# Mutations in a minibinder against RNA polymerase subunit sigma-24

The target is RNA polymerase subunit sigma-24 from unclassified Chloroflexota.

Target sequence: MDRSNVDAARSGDRSAFDGIVRTEVDRVYRLALAITGNETDAADTTQEAFLHAWRHVRELRDPDRFDAWLGRIVVNQARMVLRSRRRRLVREIAVSDVAADAGRPPVPAVATDDALALRAALARLPADQRAILGLRHLEGRGIAEIAAILAVPEGTAKSRLFAARRALEAELAEEVADG

Starting binder sequence: MSRKLDEIERLLDRNPAELFAAGLDPNGRPVITNPEGMIEALRRLWELEARSGSGEPSEADLAEFRAEFRAAMR

This is the structural model for those sequences.
């Protein structure tokens, strides 16, 4: 995070926000993709996250909280995009209780067998569990920061992370069950 | 369960970019190649809002912004 660009952007400097986009776009898109599970929704999430950040960065009171603040925007926009997708699906196709399985990521051409199994298991998790696993394992964030991003107490973030890992363990066991 | 949580954590930490759909490349590089186009879309939107006097973008302005920003993501 470039503190000077954040401070300048908070003062309305458009050139400083350009630097923020260049620095953050890769991280924002990766987190969006991890949560939404597909490129179309990840693109929508990224688009809305930077629009929201551009419009509201002057409201950020502590520039040292920029990374968590942006992460929270990404998570919230991903939730909104997924809710909007679910509403469209209800209008066209009645689908009961399968939102947790919505969107599967593309399979890379050179993925390992372990990687393929784990990707499939991750794709079956609810989006909120993919979000907390992405914050912890994709972005390497600690519990305090995850709690700030999710707007929950640290104890709640800890228990949700544990539950997400347990859910992933259970899904992975189904992928490699005795055959 | 046939696997332990410690094994799951080790697998997640080995190459997370590959695992989280962002594993399009073992180097973890995303497909975002045109941040300048995204920046131009944001600038154009703010210029339109500044000229409108209302401070709010029209639905047409937002639609144009979204199309332009999305094209830059390809």
């Amino acid at each position: 995070m470039d503190r000077s660009n954040v401070d300048a952007a908070r003062s309305g400097d458009r050139s400083a926000f350009d630097g923020i986009v260049r620095t953050e776009v890769d991280r924002v898109y990766r987190l969006a993709l991890a949560i939404t599970g597909n490129e179309t929704d990840a693109a929508d999430t990224t688009q809305e996250a930077f629009l929201h950040a551009w419009r509201h960065v002057r409201e950020l009171r502590d520039p040292d909280r920029f990374d968590a603040w942006l992460g929270r925007i990404v998570v919230n926009q991903a939730r909104m995009v997924l809710r909007s997708r679910r509403r469209r699906l209800v209008r066209e196709i009645a689908v009961s209780d399968v939102a947790a399985d919505a969107g599967r990521p593309p399979v890379p051409a050179v993925a390992t067998d372990d990687a393929l199994a784990l990707r499939a298991a991750l794709a079956r998790l609810p989006a909120d569990q993919r979000a907390i696993l992405g914050l912890r394992h994709l972005e390497g964030r600690g519990i305090a920061e995850i709690a700030a991003i999710l707007a929950v107490p640290e104890g709640t973030a800890k228990s949700r992370l544990f539950a997400a890992r347990r859910a992933l363990e259970a899904e992975l066991a189904e992928e490699v069950a005795d055959g | 369960m046939s696997r332990k949580l410690d094994e799951i954590e080790r697998l997640l930490d080995r190459n997370p970019a590959e695992l989280f759909a962002a594993g399009l490349d073992p180097n973890g590089r995303p497909v975002i190649t045109n941040p300048e186009g995204m920046i131009e879309a944001l600038r154009r939107l703010w210029e339109l809002e500044a000229r409108s006097g209302s401070g709010e973008p029209s639905e047409a302005d937002l639609a144009e912004f979204r199309a332009e920003f999305r094209a830059a993501m390809r």

All structures and binding changes described here are computational predictions, not experimental observations.

## Contacts along the binder helices

Trial 1 makes L19K+E36R in the starting design, which serves as the initial reference. Binder L19, in helix 2, lies against target A115 and L118, while E36, in helix 3, forms a salt bridge with target R22. In the prediction, the pair appears to compromise binding severely. The variant cannot be placed reliably on the target. Charge on a nonpolar patch and an arginine facing another arginine are both plausible causes.

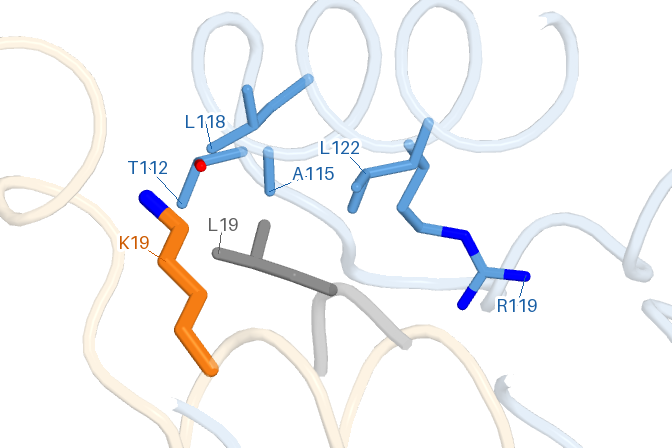
L19K laid onto the reference pose near target A115, L118 and R119, with the old side chain gray, the new one orange and target residues blue. In every panel, a dashed line is a polar contact in that particular model; the description keeps to bonds found in a majority of the models.

Trial 2 tests M1K+I8Y+R66S. Binder M1 grazes target E169, and I8, in helix 1, rests on target L168, E169 and L172. In helix 4, R66 contacts target Q47 and pairs with target E48. The modelled variant seems to bind far less strongly than the reference. No dependable pose emerges. Tyrosine may crowd its site, and serine cannot keep the salt bridge, but these effects are not separated.

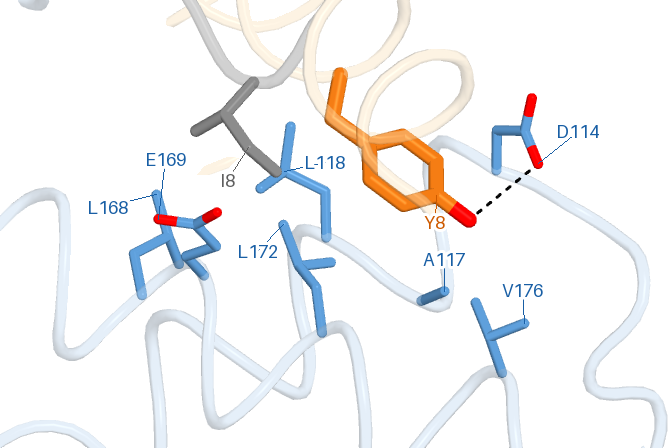
I8Y with target L118, L168, E169 and L172.

Trial 3 introduces P16A in helix 2, where the proline sits against target H137 and L138. What happens to predicted binding is that it goes down. Alanine only brushes those residues, and binder I8 loses target L172. The proline ring probably supplies contact surface and may also fix the start of the helix.

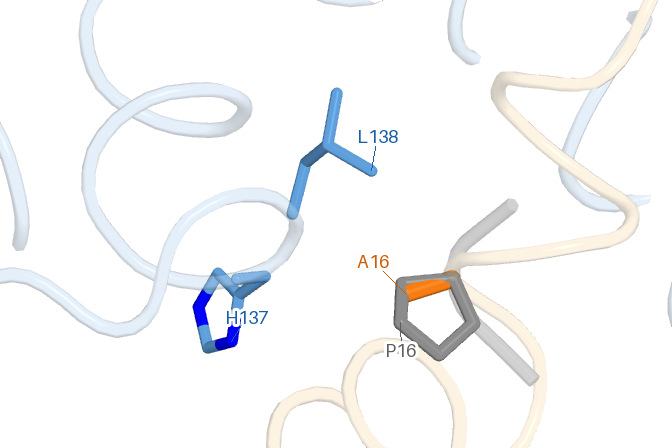
P16A beside target H137 and L138.

Trial 4 combines E9Q+R70Y. Binder E9, in helix 1, forms a salt bridge with target R165, while R70, in helix 4, forms one with target D44 and touches target A43. With these mutations, the binder is predicted to end up binding much worse. Its position on the target becomes uncertain. The loss of charge pairing could be responsible, as could the bulk of the tyrosine ring.

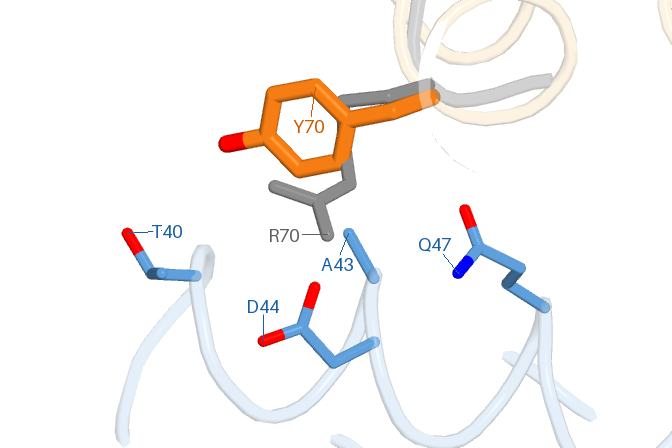
R70Y with target T40, A43, D44 and Q47.

## The central loop and its flanking helices

Trial 5 alters loop residues with L24I+N27S+E56K. Binder L24 and N27 have no persistent partners, and E56 only skims target R55. If we introduce these mutations, the model shows steady binding. The new I24 reaches target R30 and L33, and target D26 trades its contact with binder P30 for a backbone hydrogen bond with binder V31. The additional contacts bring no evident advantage, and the reference stays unchanged.

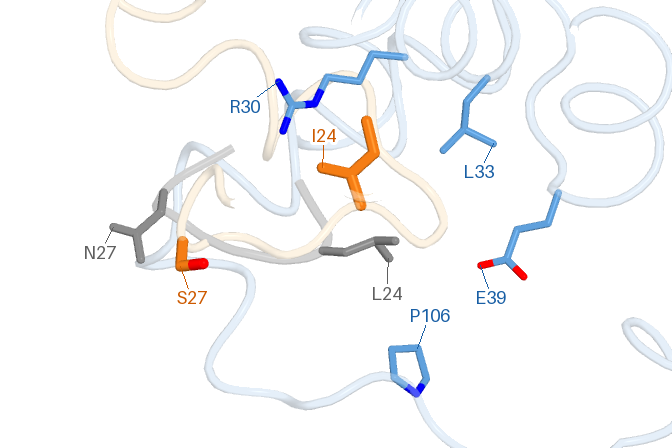
L24I+N27S with target R30, L33, E39 and P106.

Trial 6 makes L12V+E18R. Binder L12, in helix 1, nestles among target L118, L122, H137 and L168, and E18, in helix 2, has a backbone hydrogen bond with target R119. Under this pair, computed affinity goes down. Valine keeps only target H137, the arginine loses the hydrogen bond and just grazes target T112, and binder L5 sheds much of its packing. A shorter side chain at position 12 may unseat helix 1, although E18R could also contribute.

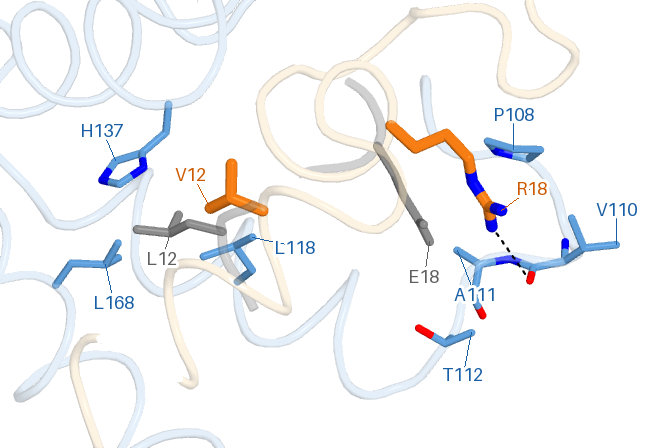
L12V+E18R with target T112, L118, H137 and L168.

Trial 7 places P35L at the start of helix 3, where proline lightly touches target V21 and R22. By the calculation, the mutation appears to weaken binding. Leucine makes fuller contact with target R22, but binder G28 loses its backbone hydrogen bond to target R30, and binder E49 its salt bridge to target R55. Proline may matter here more for backbone shape than for direct contact.

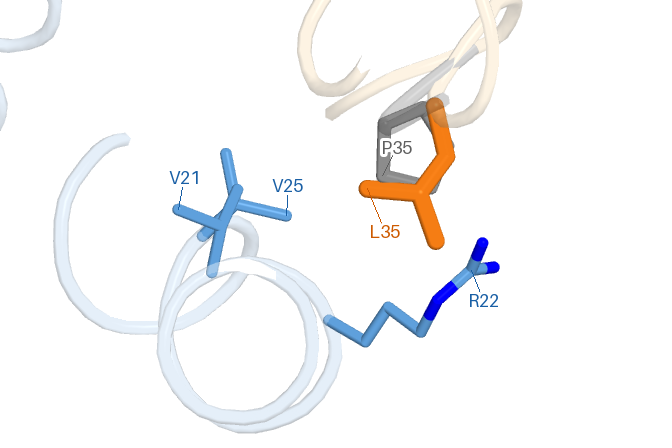
P35L beside target V21, R22 and V25.

Trial 8 tests L42F in helix 3, where leucine contacts target F17 and W54. This variant is predicted to bind more strongly than the reference, and replaces it. Phenylalanine keeps both partners and adds target V21, F50 and L51, suggesting that the ring fills a hydrophobic pocket that leucine leaves partly empty. Binder E49 also switches its salt bridge from target R55 to target R14.

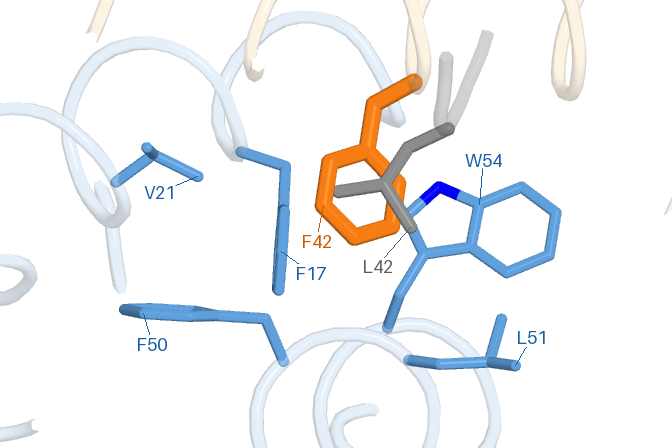
L42F among target F17, V21, F50, L51 and W54.

Trial 9 makes G23A+I32G in the central loop. Binder G23 brushes target L33, and I32 lies on target V25 and Y29. With this pair, modelled binding stays put, and neither mutation is kept. Glycine gives up the isoleucine's contacts, but binder T33 takes them over, while the new alanine meets target P105 and P106. The loop apparently can rearrange to cover a missing side chain.

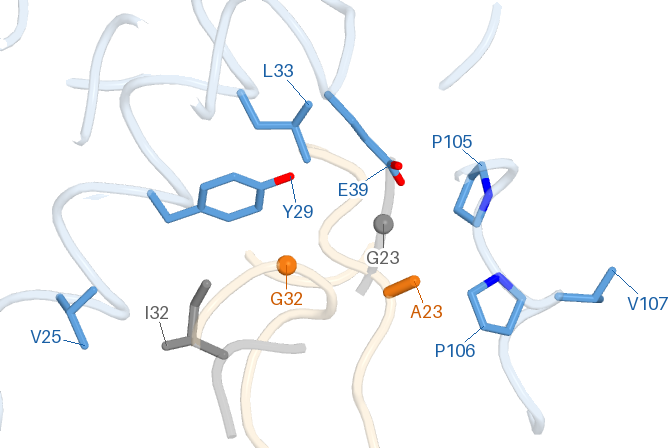
G23A+I32G with target V25, Y29, L33, P105 and P106.

Trial 10 introduces A17I in helix 2, where alanine has only marginal contact with target L138. The binder is predicted to end up binding about as well as before, so the reference stands. Isoleucine reaches target R30 and binder F20 gains target H137, but these additions seem to contribute little.

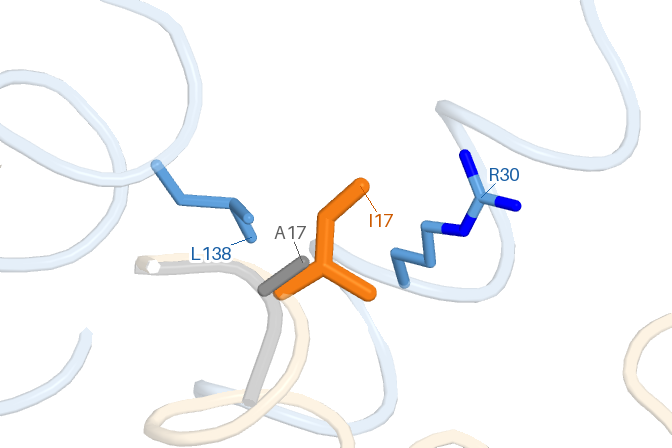
A17I with target R30 and L138.

## Helix 3 and the surrounding interface

Trial 11 combines F42L+F65N+M73D. Binder F42 occupies the pocket around target F50 and W54, and F65, in helix 4, touches target L51. Near the binder's C-terminus, M73 lies on target Y29, A43 and T46. If we make these mutations, the prediction is much looser binding, with no trustworthy pose. F42L alone would simply restore the starting design, which does dock, so the polar replacements at 65 and 73 probably add damage by removing hydrophobic packing.

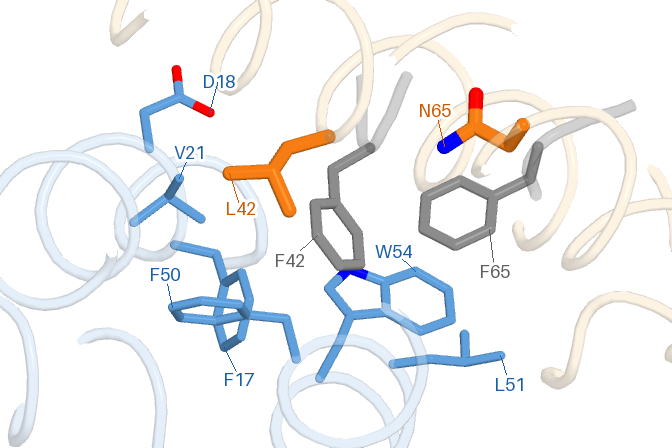
F42L+F65N laid onto the reference pose, with target F17, V21, F50, L51 and W54.

Trial 12 tests L5D+R70I. Binder L5, in helix 1, is cradled by target F162, R165, R166 and E169, while binder R70 touches target A43 and pairs with target D44. Under these mutations, predicted affinity falls sharply. Aspartate barely reaches target F162 and E169, and isoleucine contacts target A43 and Q47 without the salt bridge. Lost packing, an acid near target E169 and the missing charge pair may all contribute.

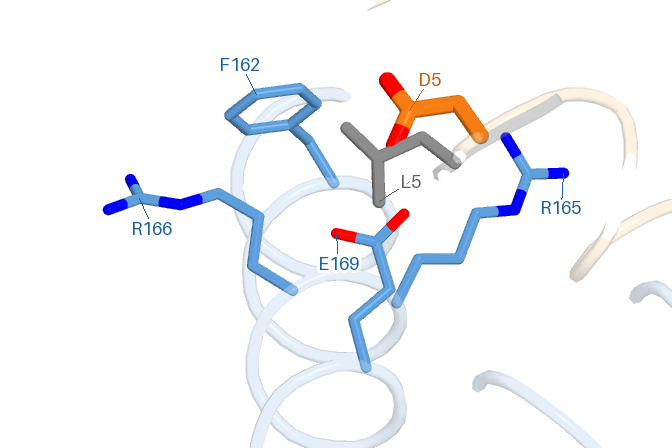
L5D with target F162, R165, R166 and E169.

Trial 13 makes L24T+W46E. In the current reference, binder loop residue L24 touches target R30, and W46, in helix 3, rests against target R14 and W54. According to the model, the pair appears to boost binding, and both mutations are carried forward. Threonine has no stable partner, while glutamate keeps the tryptophan's neighbours. Its charge may suit target R14, but it also lies near the like-charged target D18, so the contacts do not clearly explain the gain.

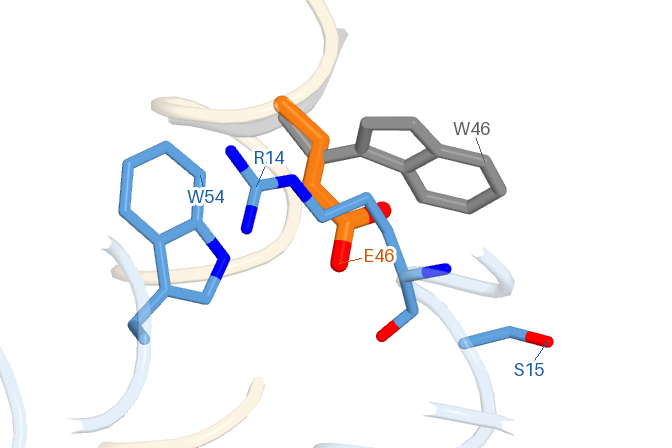
W46E beside target R14, S15 and W54.

Trial 14 combines A17I+A22P+I39Y. Binder A17 and loop residue A22 graze target L138 and L33, respectively, and I39, in helix 3, contacts target D18, V21 and R22. The computed variant seems to bind more strongly than the reference, and takes its place. Tyrosine lies against target D18 and hydrogen-bonds to target R22, proline meets target R119, and the new isoleucine reaches target R30. Binder A21 and T24 also gain packing. Because A17I alone is neutral in trial 10, the hydrogen bond or a stiffer loop is the likelier cause, though neither is isolated.

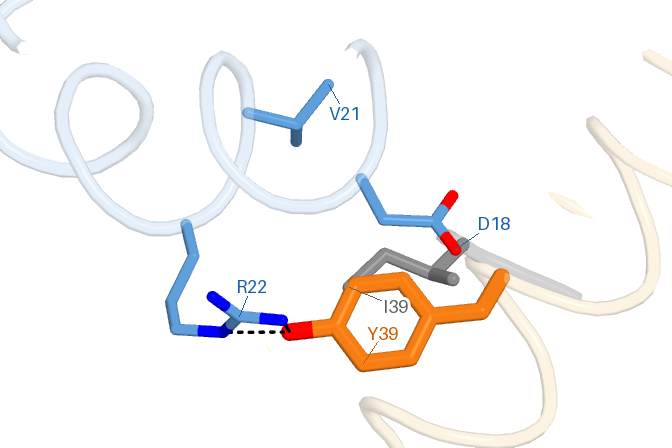
I39Y with target D18, V21 and R22.

## Helices 1 and 2 and their connecting turn

Trial 15 places N15Y just before helix 2, where asparagine has no lasting contact with the target. What happens to predicted binding is that it stays level, and the mutation is not retained. Tyrosine finds no partner either, which probably explains the indifference despite some shifting of contacts elsewhere.

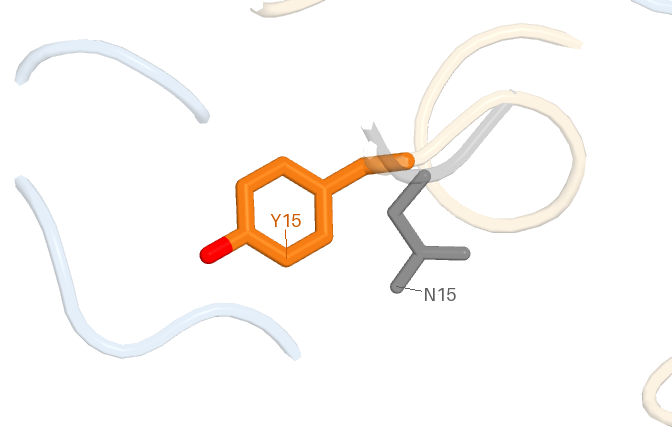
N15Y, with no target residue close enough to be drawn.

Trial 16 tests E9L+L19V. Binder E9 now touches target H137 as well as pairing with target R165, and binder L19 contacts target L118, R119 and L122. As for this pair, the binder is expected to bind about as well as before, leaving the reference in place. The new leucine only skims target R165, and valine retains target L118. Fresh packing by binder I8, L11 and L12 may offset the losses, or the salt bridge may simply be worth little.

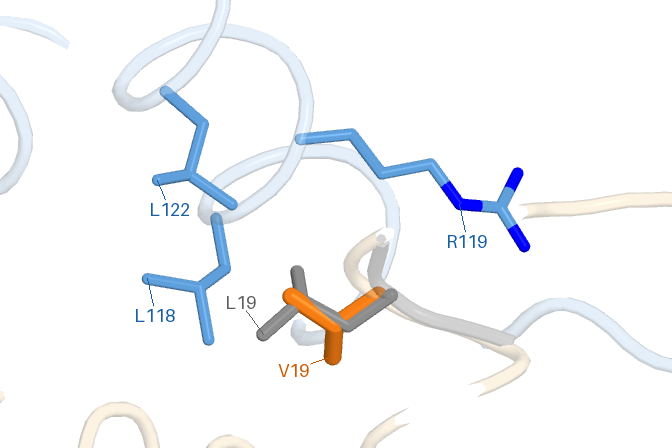
L19V with target L118, R119 and L122.

Trial 17 makes E9L+L19V+E49M. Binder E9 and L19 start from the same contacts, and E49, in helix 3, pairs with target R14 and touches target W54. If we introduce all three, modelled binding is essentially unchanged, and none is adopted. Leucine lies against target R165, valine against target A115 and L118, and methionine against target W54. Both salt bridges seem dispensable in this background, perhaps because nonpolar contact persists.

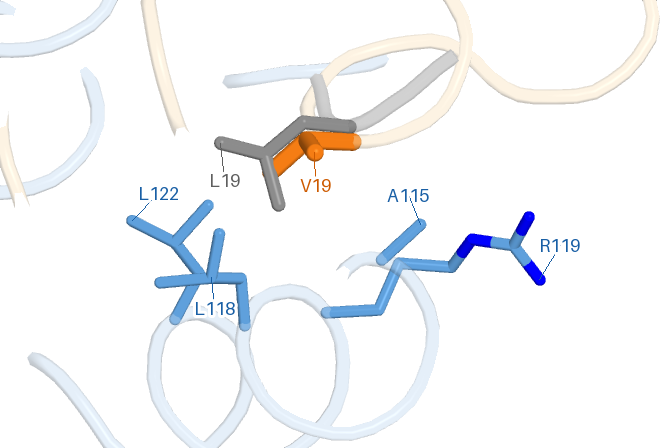
L19V with target A115, L118, R119 and L122.

Trial 18 isolates L19V, shortening the side chain that contacts target L118, R119 and L122. Under this mutation, predicted affinity holds steady, and the reference is retained. Valine sits on target A115 and L118, and binder I8 gains target L172. A smaller hydrophobic residue appears sufficient here.

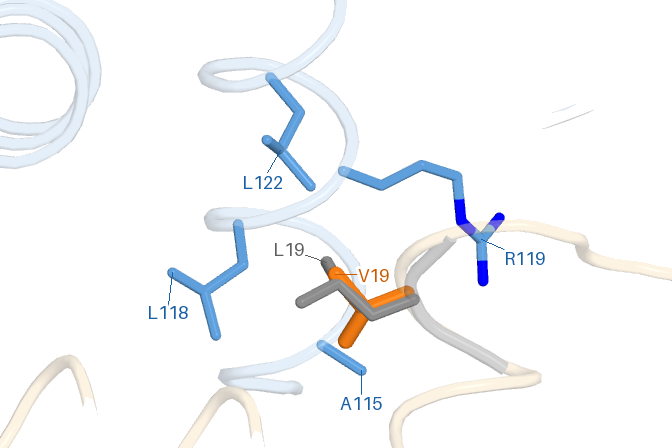
L19V beside target A115, L118, R119 and L122.

## The interface as a whole

The best design is the product of trial 14, carrying A17I+A22P+L24T+I39Y+L42F+W46E. Its interface is modelled with confidence, and it is predicted to bind far better than the starting design.

Final binder sequence: MSRKLDEIERLLDRNPIELFAPGTDPNGRPVITNPEGMYEAFRRLEELEARSGSGEPSEADLAEFRAEFRAAMR

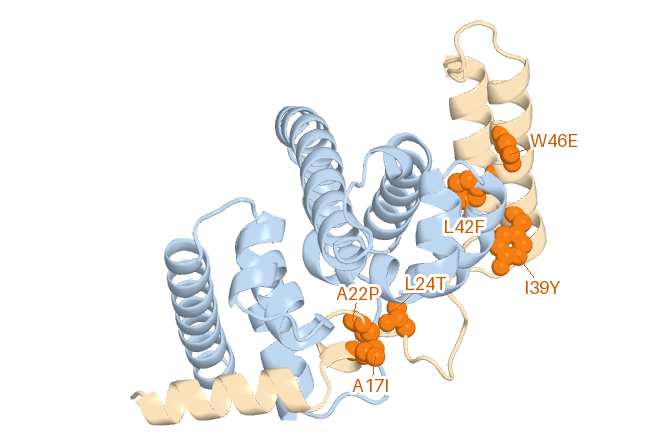
The whole final complex, with the target pale blue, the binder pale orange and side chains that differ from the start as orange spheres.

The predictions favor hydrophobic anchors on both halves of the interface. The clearest preference is for phenylalanine over leucine at binder position 42, in the pocket formed by target F17, V21, F50 and W54. Binder F65, F69 and M73 continue this nonpolar surface. On the other half, binder L5 lies by target F162, while binder L12, L19 and F20 cover the region around target L118, L122 and H137. Valine serves at 19, whereas F20 and F69 are implicated by their contacts alone.

Proline is favored over alanine at binder position 16 and over leucine at 35. Binder T24 with E46, and I17 with P22 and Y39, are favored as groups. Binder R66 and R70 complement target E48 and D44 and seem worth keeping, although they are only ever changed alongside other residues. The salt bridges of binder E9 and E49 appear replaceable.

The predictions disfavor combinations that put charged or polar residues at binder positions 5, 19, 65 or 73, enlarge I8, shorten L12 or reverse the charge of E36. They also give little reason to add contacts at the edges of the interface for their own sake.